# Mutations in a nanobody designed against a YwbE family protein

The target was a YwbE family protein, possibly a single domain of it. Its site combined loops with parts of strands and a helix.

Target sequence: MSLEARAGTEPKRSGTEAEAIGSRRSMDGKNRKDIKPGMKVEIILKRDQKTGKLTEGVVKEILTNSSFHPHGIKVRLADGQVGRVARIVG

Starting nanobody (VHH): QVQLQESGGGLVQAGGSLRLSCAASGTILSDYLVGWYRQAPGKEREFVATILVNGRTAYADSVKGRFTISRDNAKNTVYLQMNSLKPEDTAVYYCAVWDFDSDLPDYWGQGTQVTVSS

The site included the target's basic residues Lys30, Lys46, Lys50, Lys74 and Arg84, along with a loop carrying Phe68, His69, Pro70 and His71. Numbering is sequential along each chain and follows no antibody scheme.

All structures were predicted, and every outcome was computed from them without experimental measurement. Each variant was made from, and compared with, the best design up to that point, termed the template.

## 1. F100R and S102G

The CDR3 mutations F100R and S102G ranked far lower than the template. Binder Phe100 had rested against target Leu45, Lys46, Gln49 and Arg84, and the backbone of binder Ser102 had hydrogen-bonded to target His69 and Arg84. The variant could not be placed reliably. Arginine may have been repelled by the basic surroundings, and glycine may have loosened the loop.

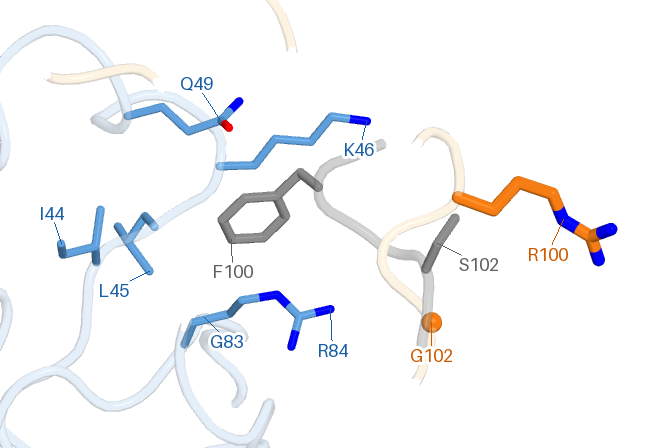
F100R and S102G are laid onto the earlier pose, with old side chains gray, new ones orange and target residues, including Lys46 and Arg84, blue. These views use one predicted model apiece and draw its polar contacts as dashes; only those that persist from model to model count as bonds in the text.

## 2. T50N and D103Y

Combining T50N in CDR2 with D103Y in CDR3 put the variant far behind in the prediction. Binder Thr50 had contacted target Pro70 and His71, hydrogen-bonding to the latter, while binder Asp103 had touched target Thr64 and bonded to the Asn65 backbone. No dependable pose emerged, and either mutation could have disrupted these polar contacts.

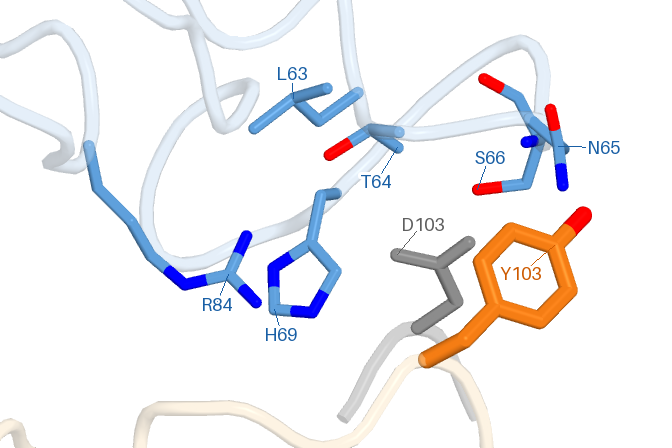
D103Y is overlaid on the earlier pose near target Thr64 and Asn65.

## 3. L33F, A58M and D103Y

A variant carrying L33F in CDR1, A58M in CDR2 and D103Y in CDR3 was far inferior by the score. Binder Leu33 had lain against target His71, binder Ala58 had grazed target Lys30, and binder Asp103 had met target Thr64 and Asn65. Every replacement was larger, so crowding was plausible, but the new pose was too uncertain to show it.

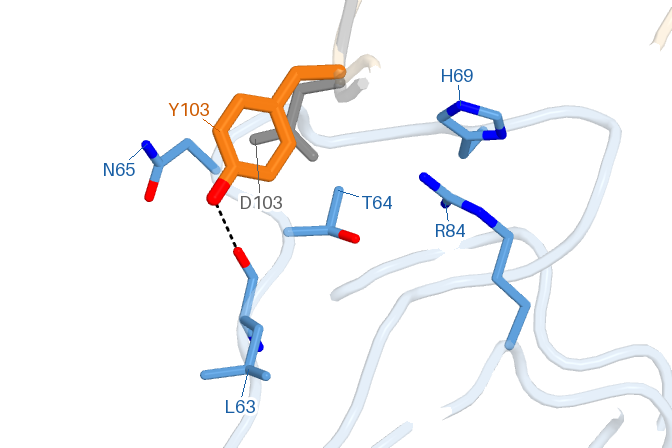
D103Y is shown with target Thr64, Asn65 and His69.

## 4. A58S

The CDR2 mutation A58S came out ahead in the prediction and entered the template. Where alanine had only brushed target Lys30, serine formed a hydrogen bond with it, and the pose shifted. A hydroxyl can accept a bond from lysine while adding little bulk, which probably contributed to the gain.

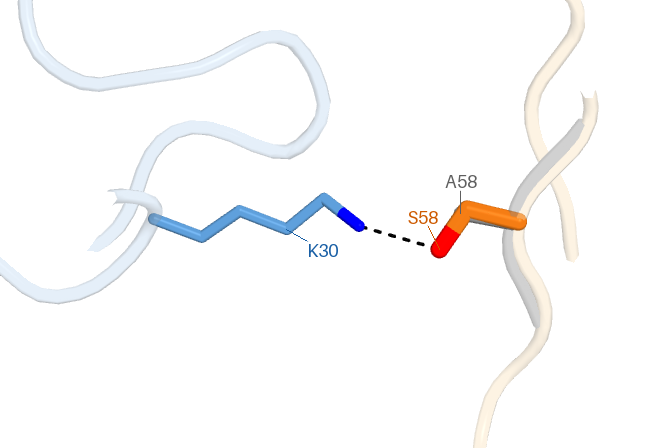
A58S appears beside target Lys30, with the old binder laid onto the new pose.

## 5. L52I

With L52I in CDR2, the design ranked lower. Isoleucine contacted target His71 as leucine had, but the hydrogen bonds from binder Ser58 to target Lys30 and from binder Asp103 to the target Asn65 backbone disappeared. Branching nearer the backbone may have altered how this particular template sat on the site.

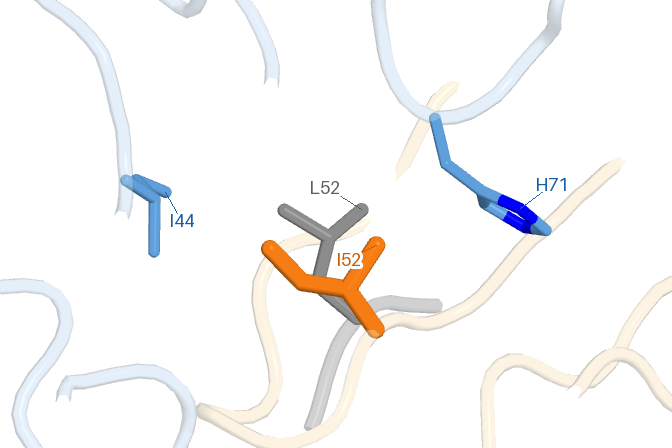
L52I is shown with target Ile44 and His71.

## 6. T50N and I51Y

The adjacent CDR2 mutations T50N and I51Y came out far behind. Binder Asn50 bonded to the backbone of target Pro70 but gave up threonine's packing against Pro70 and His71 and its bond to His71. Binder Ile51 had scarcely reached His71, and tyrosine made no stable contact. Binder Asp103 also lost target Thor64 and Asn65. Both variants containing T50N fared poorly, suggesting a preference for threonine, although neither isolated it.

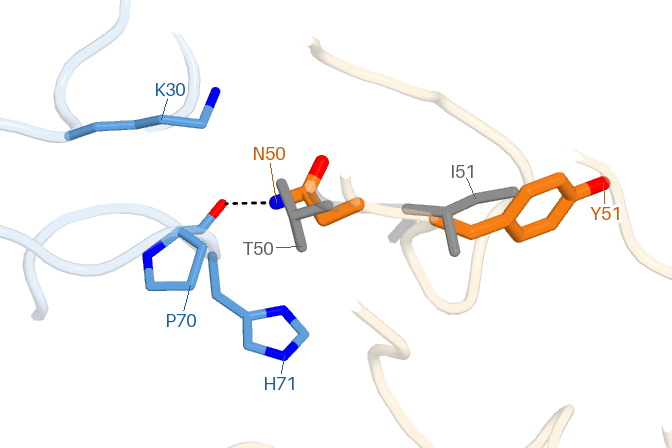
T50N and I51Y are drawn with target Lys30, Pro70 and His71.

## 7. S30G, L33N and S102D

Introducing S30G and L33N in CDR1 with S102D in CDR3 ranked the design far lower and left its pose unresolved. Binder Ser30 had made no lasting contact, whereas binder Leu33 had met target His71 and binder Ser102 had bonded through its backbone to target His69 and Arg84. A further aspartate in an already acidic CDR3 may have distorted that backbone, but the mutations' effects could not be separated.

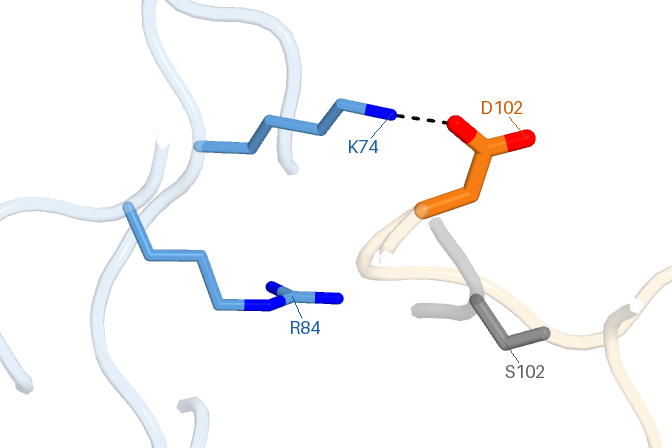
S102D appears with target Lys74 and Arg84.

## 8. V53P

On its own, V53P in CDR2 was inferior by the score. Proline kept valine's contacts with target Gln49 and Lys50, while binder Asp103 lost its hydrogen bond to the target Asn65 backbone. The local contacts did not explain the decline.

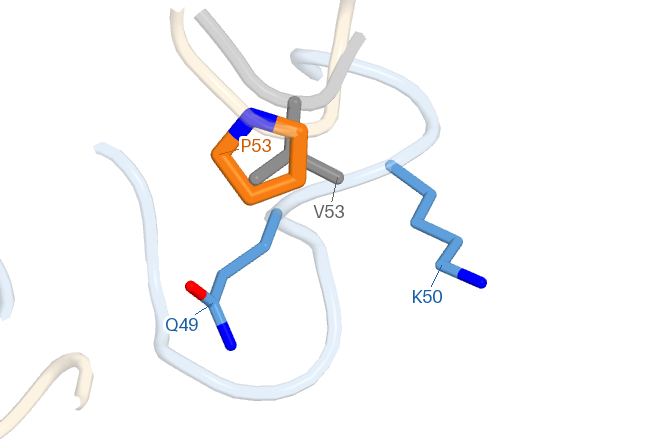
V53P is shown beside target Gln49 and Lys50.

## 9. I51L, D99N and S102A

The variant with I51L in CDR2 and D99N and S102A in CDR3 fell far behind the template. Locally, little changed: binder Leu51 still grazed target His71, binder Asn99 lost a marginal contact with target Lys46, and binder Ala102 retained the backbone bonds to target His69 and Arg84. Elsewhere, binder Asp31 lost its salt bridge to target Lys50, and binder Asn54 and Ser58 lost their hydrogen bonds to target Gln49 and Lys30, respectively. The damage therefore appeared to be indirect.

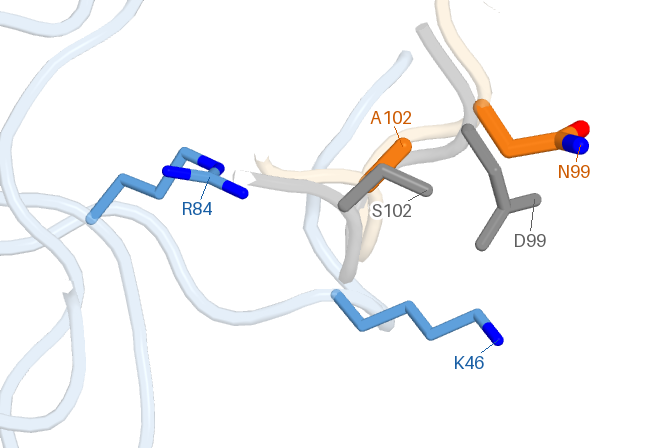
S102A and D99N are drawn with target Lys46 and Arg84.

## 10. L52Q and F100E

Pairing L52Q in CDR2 with F100E in CDR3 proved far inferior by the score, and no trustworthy pose resulted. Binder Leu52 had packed against target His71, and binder Phe100 against target Leu45, Lys46, Gln49, Gly83 and Arg84. Although glutamate complemented the nearby positive charges, both mutations removed hydrophobic surface that the interface probably relied on.

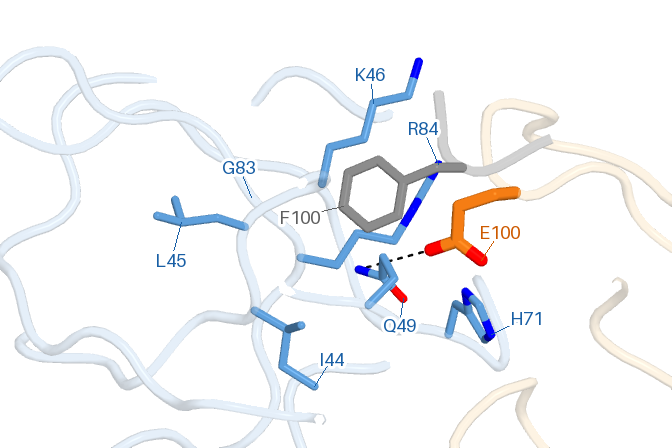
F100E is shown among target Leu45, Lys46, Gln49, Gly83 and Arg84.

## 11. D103M

The single CDR3 mutation D103M ranked far lower. Aspartate had contacted target Thor64 and hydrogen-bonded to the Asn65 backbone, whereas the methionine variant had no reliable placement. A short, negatively charged side chain apparently suited this edge of a basic site, consistent with the earlier variants containing D103Y.

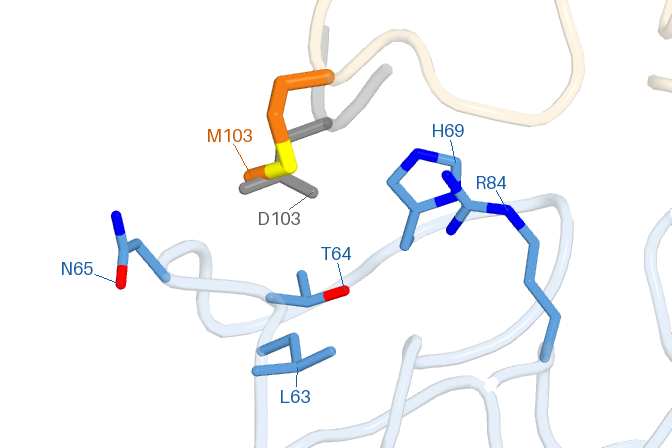
D103M appears near target Thr64, Asn65 and Arg84.

## 12. V53L

V53L in CDR2 came out behind in the prediction. Leucine preserved the packing against target Gln49 and Lys50, but binder Phe100 lost contact with target Leu45. The longer side chain may have nudged the binder enough to affect CDR3.

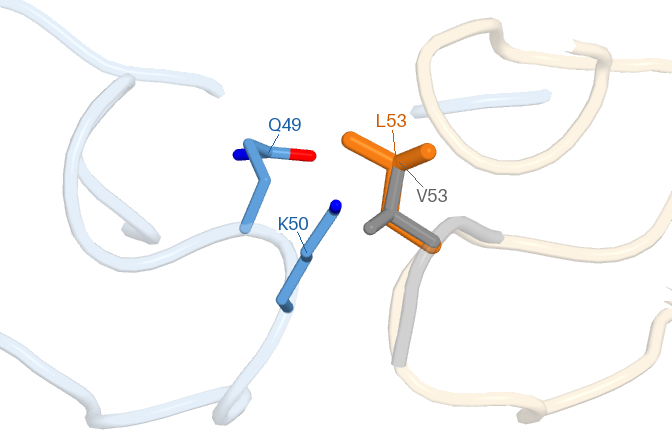
V53L is drawn beside target Gln49 and Lys50.

## 13. V53P and N54S

Together, V53P and N54S in CDR2 were superior by the score, and both joined A58S in the template. Binder Pro53 stayed against target Gln49 and Lys50. Binder Ser54 kept asparagine's backbone-to-backbone hydrogen bond with target Gln49 but no longer touched target Gly52. Because V53P alone had ranked lower on the same template, N54S made the difference alongside proline. The smaller serine may have suited a stiffened turn, though it was not tested alone.

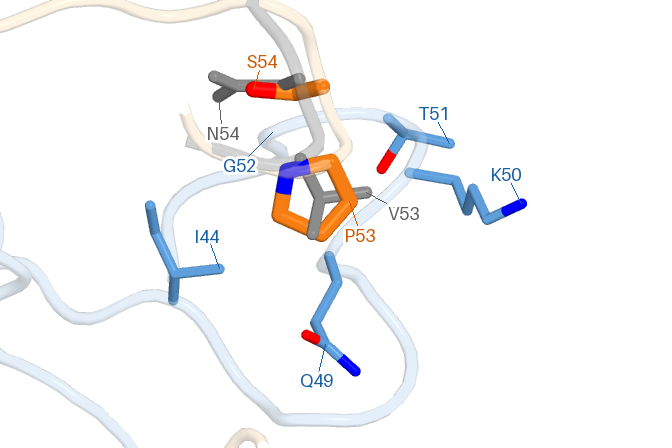
N54S and V53P are shown with target Gln49, Lys50 and Gly52.

## 14. F100T, D101S and S102K

Changing CDR3 through F100T, D101S and S102K left the variant far behind. Binder Thr100 retained the backbone bond to target Arg84 but none of the aromatic packing. Binder Ser101 lost aspartate's salt bridges to target Lys46 and Lys74 and its backbone bond to Lys74, while binder Lys102 bonded to target His69 but no longer to Arg84.

The pose shifted, bringing binder Ser58 to target Pro70 and His71 and separating binder Asp31 from target Lys50, among other changes. Lost packing and a less acidic loop probably outweighed the new contacts.

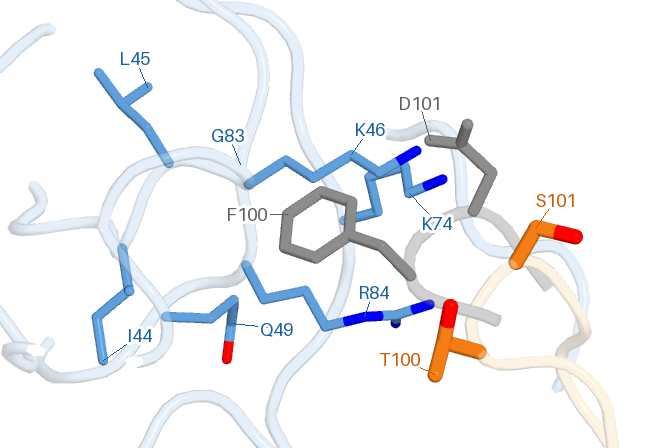
F100T and D101S appear with target Leu45, Lys46, Lys74 and Arg84.

## 15. D101T

D101T in CDR3 was far inferior by the score. Threonine maintained the backbone hydrogen bond to target Lys74 but could not form the salt bridges to Lys46 and Lys74. Binder Phe100 gained contact with target Ile44, and binder Thr50 lost contact with target Pro70. This isolated mutation pointed to the negative charge as aspartate's main contribution.

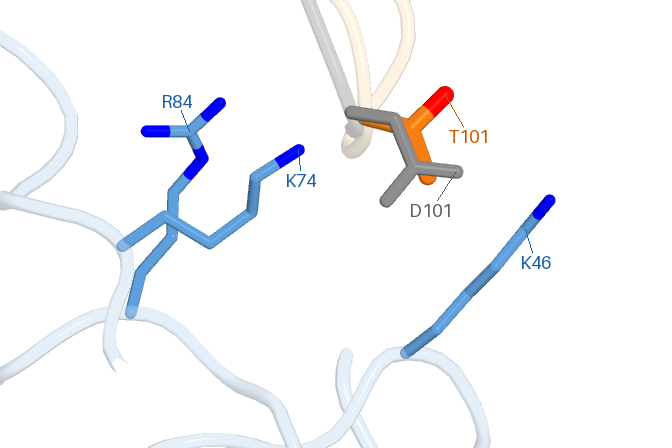
D101T is shown with target Lys46, Lys74 and Arg84.

## 16. I28T, L33G and L52I

The combination of I28T and L33G in CDR1 with L52I in CDR2 ranked higher and became the template. Binder position 28 made no stable target contact before or after. Binder Gly33 largely gave up leucine's packing against target His71, binder Ile52 stayed against that histidine, and binder Trp98 lost its packing and hydrogen bond with target His69.

These contacts did not account for the gain. Since L52I had ranked lower on an earlier template, removing the leucine at position 33 may have made room for it, but no single mutation could be credited.

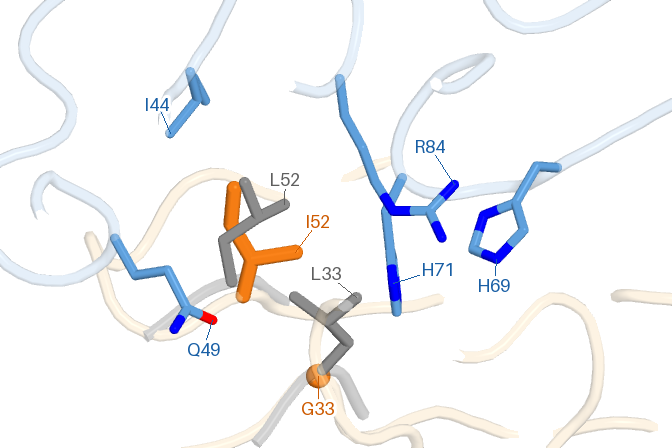
L33G and L52I are drawn near target His69 and His71.

## 17. D101Q, S102G and D103T

With D101Q, S102G and D103T in CDR3, the design came out far behind and could not be positioned with confidence. In the template, binder Asp101 had paired with target Lys46 and Lys74, binder Ser102 had made backbone bonds to target His69 and Arg84, and binder Asp103 had touched target Thor64. Removing both negative charges was a likely cause, perhaps compounded by glycine's flexibility.

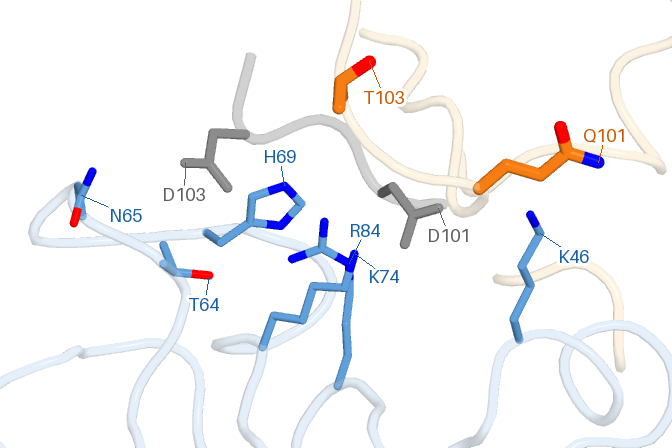
D101Q and D103T appear with target Lys46, Thr64, Asn65 and Lys74.

## Final design and interface preferences

The best design was variant 16, which carried I28T, L33G, L52I, V53P, N54S and A58S. It ranked far higher than the starting nanobody, and its interface was predicted with confidence.

Final sequence: QVQLQESGGGLVQAGGSLRLSCAASGTTLSDYGVGWYRQAPGKEREFVATIIPSGRTSYADSVKGRFTISRDNAKNTVYLQMNSLKPEDTAVYYCAVWDFDSDLPDYWGQGTQVTVSS

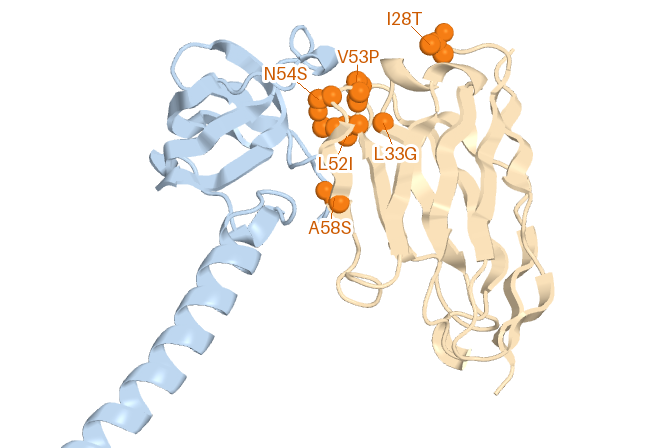
The whole final complex is shown with the target pale blue, the binder pale orange and side chains that differ from the start as orange spheres.

The predictions favored an acidic CDR3 with an aromatic anchor. Binder Phe100 covered the target patch between Leu45 and Arg84, binder Asp101 paired with target Lys46 and Lys74, and binder Asp103 sat against target Thor64. Binder Ser102 contributed backbone bonds, although its side chain was never tested alone. In CDR1, Asp31 added a salt bridge to target Lys50.

Around target Phe68, Pro70 and His71, the favored binder presented aromatic or branched side chains at Phe47, Thr50, Ile52 and Trp98, with Thr50 also hydrogen-bonding to His71. The predictions further favored a small hydroxyl at binder position 58 for target Lys30, and binder Pro53 together with Ser54 beside target Gln49. Pro53 and Ile52 came out ahead only in combinations.

The clearest changes to avoid were neutral replacements of binder Asp101 or Asp103. Variants that made position 100 polar or charged, or put asparagine at position 50, were also strongly disfavored in the predictions, though always alongside other mutations.